Designing a minibinder against a MafI family immunity protein

A phenylalanine sits among glutamates on the helical surface of our target, a MafI family immunity protein from an unclassified Comamonas.

The target sequence is: MKTTTYTCGDKMVVFGKVEDLLFQLIAELKTIFSEVELNEIQKFIDVAEYGLALETVIAIYLEEKKSISSKALNLIECLGAAMSMDVKSLLKGL

The starting binder, a helical design of 69 residues, is: SREHRLRARDARNAIDENIGDPGALRRIRPFLRELRDAIRADPSLIEQRRQILERYANFLLSRIEAALQ

Structure prediction before any mutation:
């Protein structure tokens, strides 16, 4: 089985794909986010809190006024879709 | 909202540094409860941001409780 799926009520979640997308996002952010900021995100990934990891990326992006690439923004939107999160509302933030 | 996240991050760092010290963890616990209360009461937060910050604080409190048994 190439994907790990799990059903909770009406929801199906693909954990392997989410983590892969988060690794790609981290790679895109390495030149923009500090090591401290990247570590804050990685600590959530390490404990499989992928929603908090993504939410932390968005929070730092908005709070620190980071200049991130369109590829990074695409990855954030893909991760939001994969996790059923309304990232567009979060990106309007503050 | 930036202040709340930075306070949560500082608390997480303190938990990590003191994971083997139950007394220190018990001192961090009321700080996190106060932070969570402040997040809940902050009228300047939009609801999505409030929920993110509460999840952060609740995650850290759960880590403390697990470490204290």
């Amino acid at each position: 089985m190439k994907t790990t799926t799990y059903t909770c009520g009406d929801k199906m979640v693909v954990f392997g794909k989410v983590e892969d997308l988060l690794f790609q996002l981290i790679a895109e952010l390495k030149t923009i986010f500090s090591e401290v900021e990247l570590n804050e995100i990685q600590k959530f990934i390490d404990v499989a809190e992928y929603g908090l990891a993504l939410e932390t990326v968005i929070a730092i992006y908005l709070e620190e006024k980071k200049s991130i690439s369109s590829k990074a923004l695409n990855l954030i939107e893909c991760l939001g879709a994969a996790m059923s999160m309304d990232v567009k509302s979060l990106l309007k933030g503050l | 909202s930036r202040e709340h996240r930075l306070r949560a991050r500082d608390a997480r760092n303190a938990i990590d540094e003191n994971i083997g010290d139950p007394g220190a963890l018990r001192r961090i616990r009321p700080f996190l409860r106060e932070l969570r209360d402040a997040i809940r009461a902050d009228p300047s937060l939009i609801e999505q941001r409030r929920q993110i910050l509460e999840r952060y604080a609740n995650f850290l409190l759960s880590r403390i409780e697990a470490a204290l048994q």

That phenylalanine is the target's F44, and the binder's third helix rests against it, while the first helix offers arginines to the target's E40, E63 and E64. Every gain, loss and neutral effect here, like every structure, is a computational estimate rather than a measurement. Mutations are always in the binder, and each variant is compared with its parent, the best design so far.

Q: What does R2Y+R49K do to the starting design?

A: It is predicted to be very harmful. In the parent, R2 on helix 1 forms a salt bridge with target E64, and R49 on helix 3 with target E63. The variant has no reliable placement on the target. Tyrosine removes a charge whereas lysine keeps one, which casts suspicion on R2Y, though neither mutation is isolated.

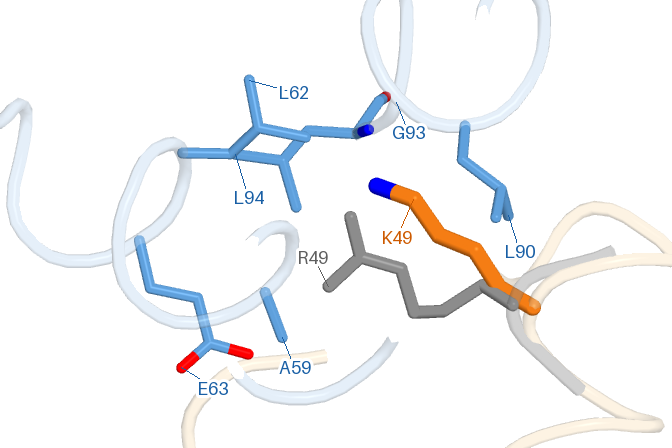
R49K on the parent's pose, with the old side chain gray, the new one orange, and target residues including E63, L90 and G93 blue. Here and below, any dashes link polar atoms that lie close in one sampled model; the text counts only contacts that most of the models share.

Q: How does R2I+F59H fare?

A: The prediction is strongly harmful, with no dependable pose. Isoleucine cannot pair with target E64. The binder's F59, on helix 3, had nestled against target F44, V47, E49 and L52, a largely hydrophobic patch that probably suits a polar histidine less well.

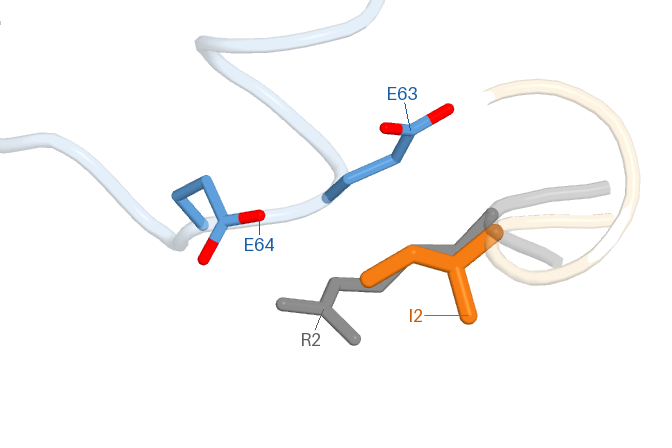
R2I overlaid on the parent's pose, beside target E63 and E64.

Q: What about D16A+F59V?

A: This pair is predicted to do great harm, and the binder's position becomes uncertain. Alanine cannot form the salt bridge that D16, on helix 1, makes with target K43. Valine remains hydrophobic but may be too small to cover the patch around target F44.

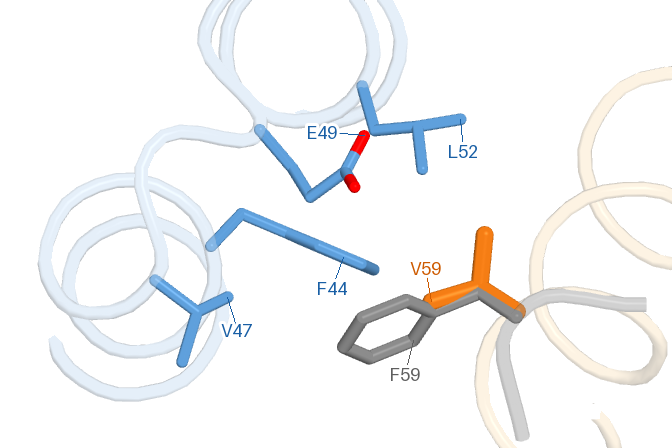
F59V with target F44, V47, E49 and L52.

Q: What follows from Q48V+I52V?

A: The pair is predicted to be very helpful and becomes the parent. On helix 3, V48 keeps glutamine's contact with target L90 and adds G93, while V52 stays against target E55 but leaves L90. Elsewhere, the binder's S1 gains a hydrogen bond to target E63, and its R12 switches from the backbone of target E40 to that of K43. Compact nonpolar side chains may let the helix settle better, though the credit belongs to the pair.

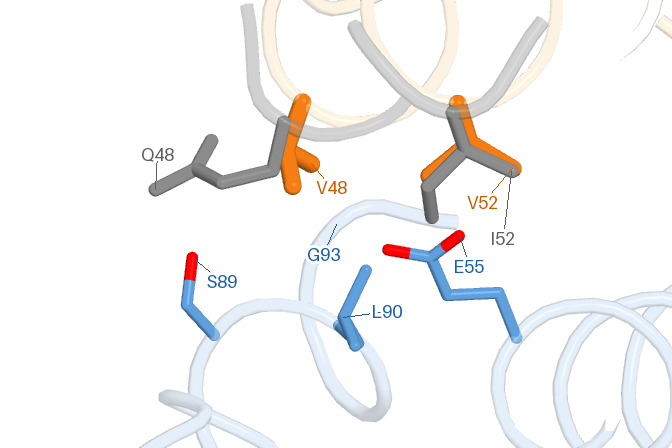
Q48V+I52V with target E55, S89, L90 and G93.

Q: With those valines in place, what does R2L+D16F do?

A: It is computed to be highly harmful, and no convincing complex emerges. The parent's R2 pairs with target E64 and its D16 with target K43. Hydrophobic replacements cannot supply those salt bridges, which plausibly hold helix 1 in register.

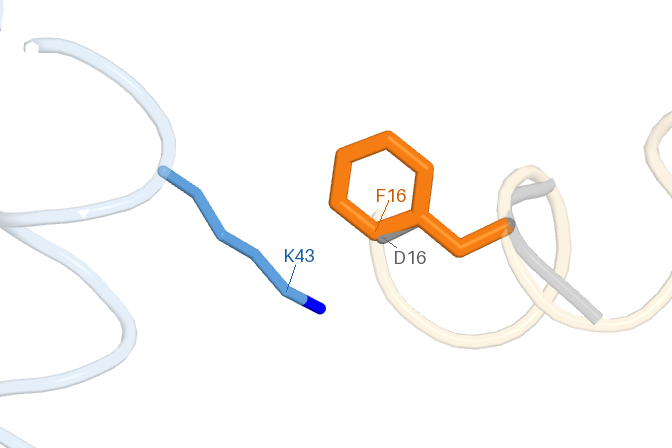
D16F placed on the parent's pose, near target K43.

Q: How does the design respond to R9E+R55K?

A: A very harmful effect is predicted. On helix 1, binder position 9 trades target V36 and E40 for K43. On helix 3, K55 keeps the salt bridge to target E55 and touches L52. However, the binder shifts, and its S1 and R2 lose contacts at target E63 and E64. Repulsion between the new glutamate and target E40 could drive that movement.

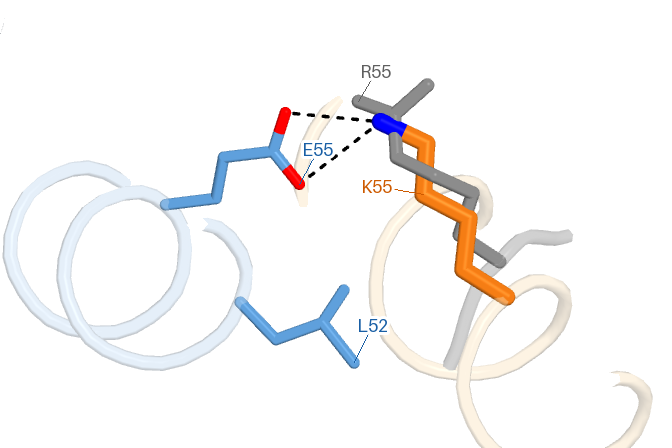
R55K alongside target L52 and E55.

Q: What happens with R9M+V48E?

A: This variant is predicted to be severely harmful and cannot be placed with confidence. The parent's R9 lies against target V36 and E40, and its V48 against target L90 and G93. Removing a positive charge near an acid and adding a negative one beside a leucine could both be costly.

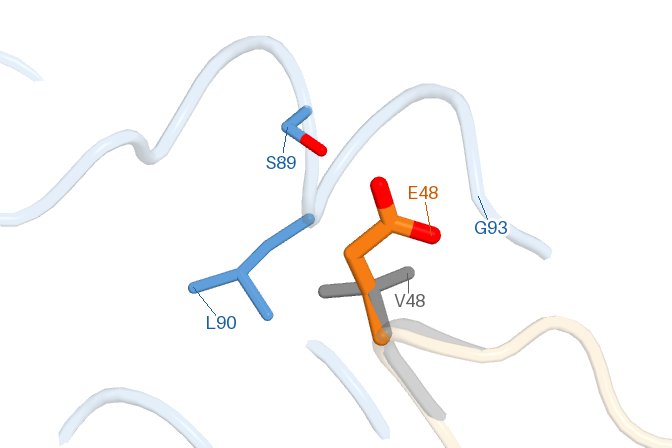
V48E superimposed on the parent's pose, with target S89, L90 and G93.

Q: And S1R+R5N?

A: Marked harm is predicted, with no trustworthy pose. In the parent, the terminal S1 hydrogen bonds to target E63, while R5 on helix 1 bridges target E40, E63 and E64 and leans on I60. Short, neutral asparagine probably cannot span that acidic cluster, and an arginine at the terminus does not appear to compensate.

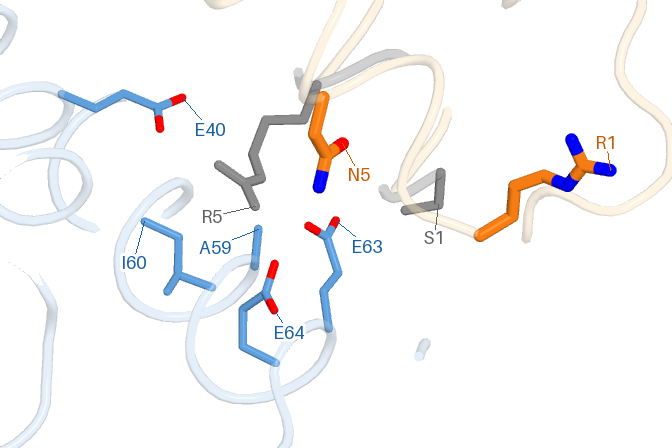
S1R+R5N on the parent's pose, near target E40, I60, E63 and E64.

Q: What is the effect of R5V+R9V?

A: It is predicted to be very harmful, leaving the binding mode unresolved. Both arginines had contacted target E40. Valine offers that acid no charge, and its branched side chain is also less favorable in a helix.

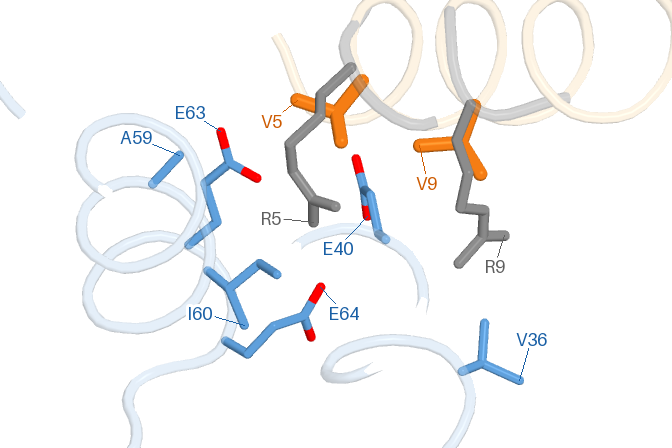
R5V+R9V laid over the parent's pose, with target V36, E40, E63 and E64.

Q: Where does R9L+V52N lead?

A: The computed effect is strongly harmful, and no reliable pose is found. Leucine might suit target V36 but lacks arginine's attraction to E40. Asparagine, a poor helix former, may disturb the fit that the binder's V52 had against target E55.

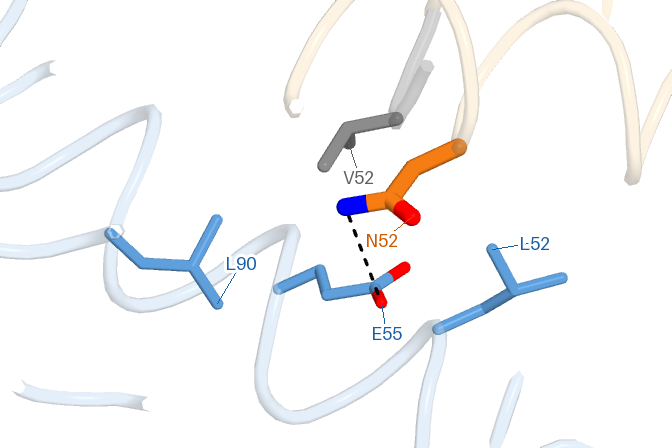
V52N among target L52, E55 and L90.

Q: How does I46L+V48P compare with the parent?

A: It is predicted to be harmful. The binder's I46, in the loop before helix 3, had rested on target G93, which leucine only grazes. Proline merely brushes target S89 and L90, where valine had sat against L90 and G93. Looser packing at this edge is a reasonable explanation.

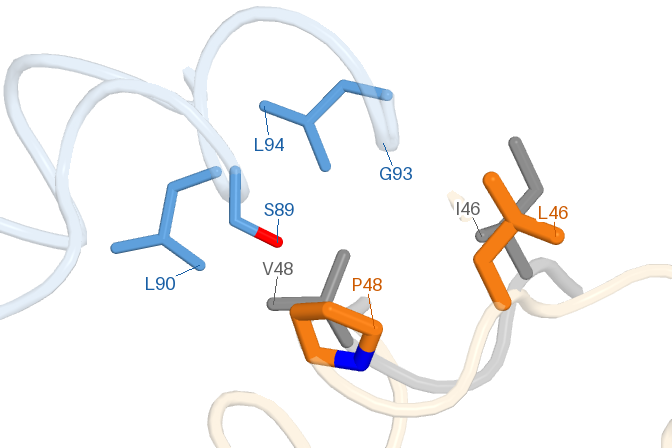
I46L+V48P with target S89, L90, G93 and L94.

Q: What comes of R5L+R12K?

A: The pair is predicted to be highly harmful, and the complex is uncertain. Leucine cannot reproduce the salt bridges from R5 to the target's acidic cluster. Lysine retains the charge of R12, which lay along target K43 and F44 from helix 1, so R5L seems the likelier cause.

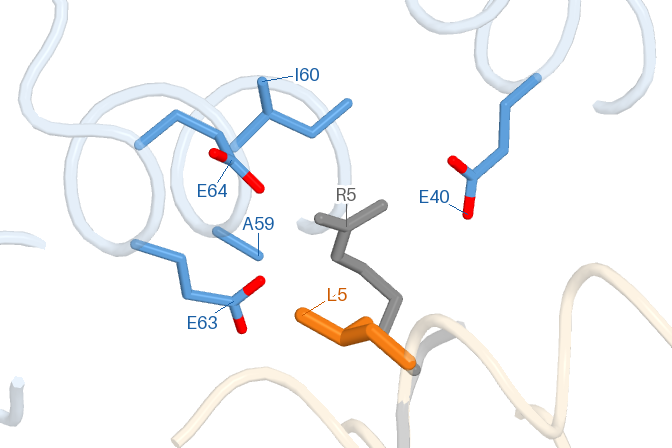
R5L set on the parent's pose, facing target E40, I60, E63 and E64.

Q: What do the tyrosines of R9Y+V48Y bring?

A: They are predicted to be very harmful, with no credible placement of the binder. A bulky ring may crowd target L90 and G93 where valine fitted, while the other tyrosine removes a positive charge beside target E40.

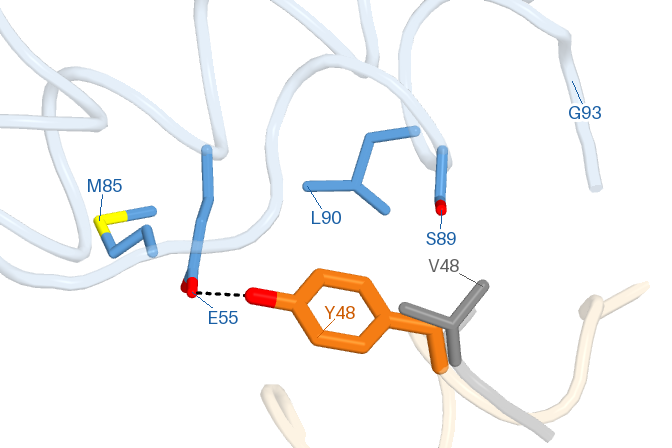
V48Y with target E55, M85, S89, L90 and G93.

Q: How does R5H+I46Y turn out?

A: It comes out as severely harmful in the prediction, without a dependable pose. Histidine is shorter than arginine and mostly uncharged at neutral pH, so it is probably a poor partner for target E40, E63 and E64. Tyrosine also adds bulk where isoleucine met target G93.

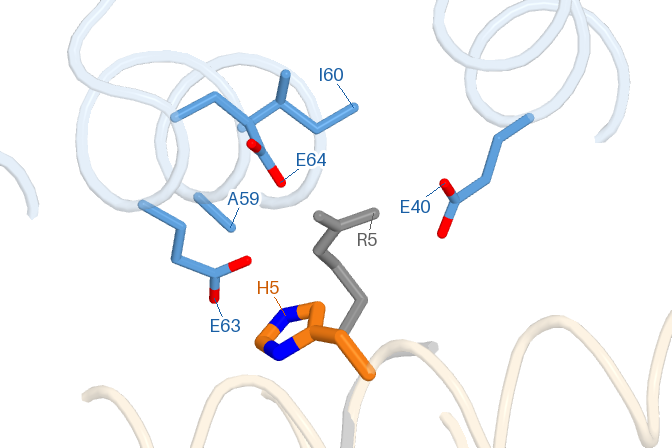
R5H mapped onto the parent's pose, near target E40, E63 and E64.

Q: What does R12E+Y56H change?

A: The change is predicted to be harmful. E12 still touches target K43 but loses the hydrogen bond to its backbone and the contact with F44. On helix 3, H56 stays against target F44 without tyrosine's hydrogen bond to E40. These losses may outweigh gains such as a salt bridge from the binder's R9 to target E40.

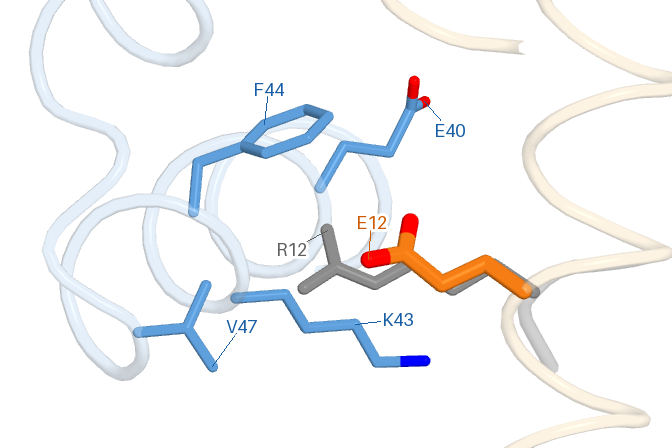
R12E with target E40, K43, F44 and V47.

Q: What should we expect of R9I+D16F?

A: A strongly harmful result is predicted, and the binder finds no clear position. The parent's R9 lay beside target E40 and its D16 paired with target K43. Making both hydrophobic probably spoils the charge match along helix 1.

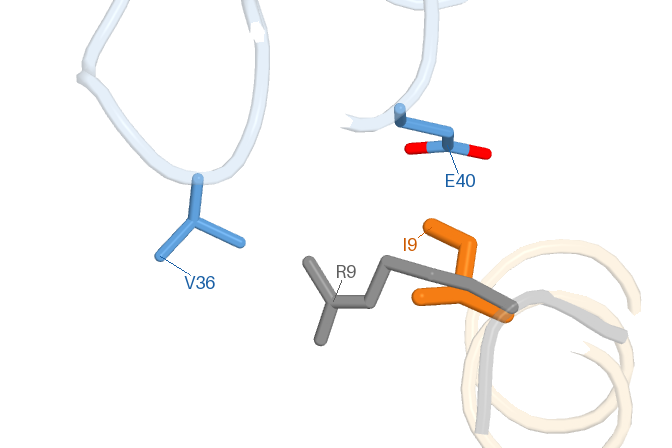
R9I on the parent's pose, next to target V36 and E40.

Q: How does R12V+L60G perform?

A: It is predicted to be very helpful and is carried forward as the parent. V12 gives up arginine's contacts with target K43 and F44, and binder position 60, on helix 3, has no lasting target contact before or after. The binder's R55 gains packing against target L52. Smaller side chains may ease the fit, but the contacts do not explain so large a gain or show which mutation is responsible.

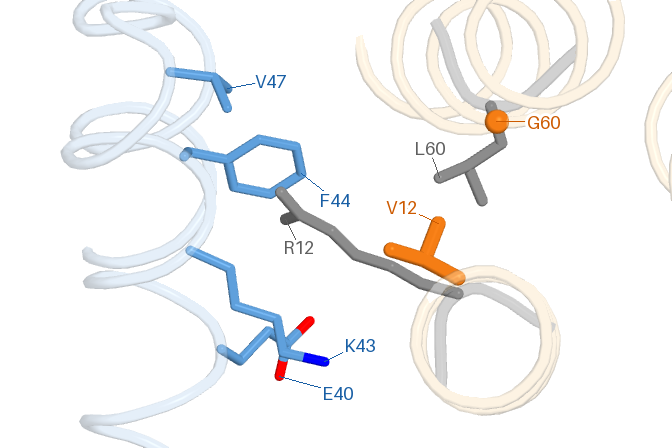
R12V+L60G with target E40, K43, F44 and V47.

Q: What does R7K+R27A do to this parent?

A: It is predicted to be harmless, leaving the design about level, so the parent stays. Neither position, on binder helices 1 and 2, engages the target consistently before or after, which probably explains the tolerance. The binder's I46 loses its contact with target G93 at no evident cost.

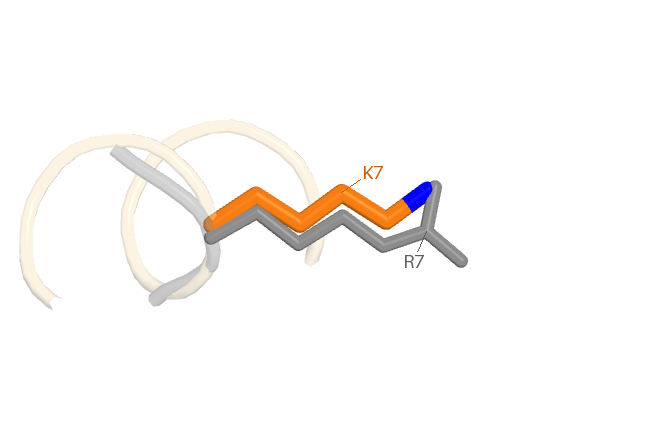
R7K, with no target residue close enough to draw.

Q: And what of G20H+S62G?

A: The predicted effect is essentially neutral, and the parent is retained. These binder positions, in a loop and on helix 3, make no persistent target contact in either form. The binder's Y56 adds packing against target E40 without a clear benefit.

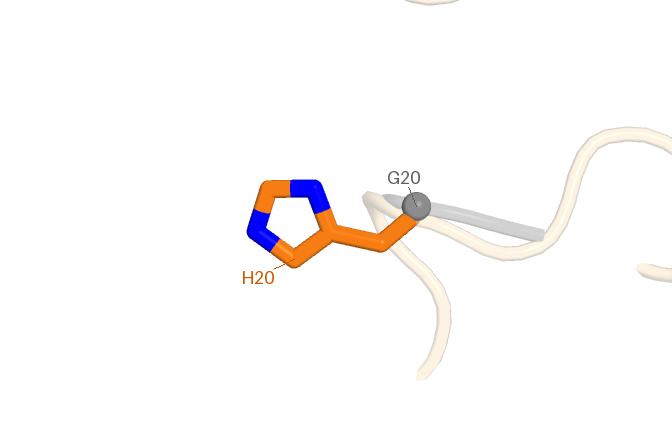
G20H, with no target residue near enough to show.

The best design overall is Q48V+I52V+R12V+L60G, predicted to be far better than the start, with a confidently modelled interface.

Its sequence is: SREHRLRARDAVNAIDENIGDPGALRRIRPFLRELRDAIRADPSLIEVRRQVLERYANFGLSRIEAALQ

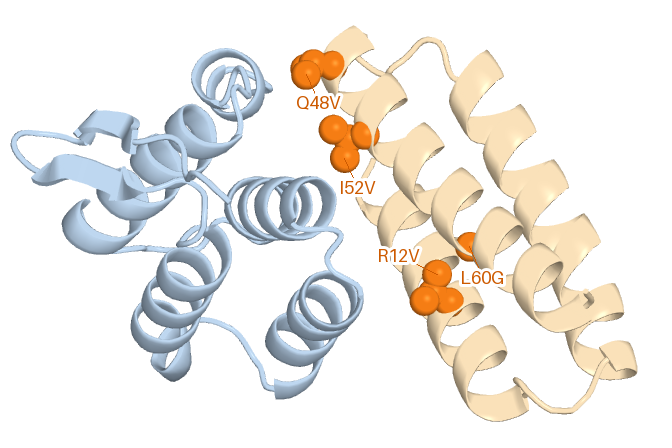
The whole final complex, with the target pale blue, the binder pale orange and side chains that differ from the start as orange spheres.

The predictions favor a binder whose first helix complements the target's charges. That means arginines at binder positions 2, 5 and 9 facing target E40, E63 and E64, and aspartate at 16 facing target K43. The binder's S1 and N13 add hydrogen bonds to target E63 and K43, respectively.

On helix 3, they favor compact nonpolar residues at 48 and 52, against target L90 and E55, and arginine at 55 to pair with target E55. Aromatic side chains cover target F44: tyrosine at binder position 56, which also hydrogen bonds to target E40, and phenylalanine at 59, which extends to target V47 and L52. Valine at binder position 12 and glycine at 60 are favored together, although neither holds a steady contact.

The predictions argue against stripping helix 1 of its matched charges, replacing those aromatics with smaller or more polar residues, or putting glutamate, proline or tyrosine at binder position 48. Because every variant carries a pair of mutations, each preference at a single position remains an inference.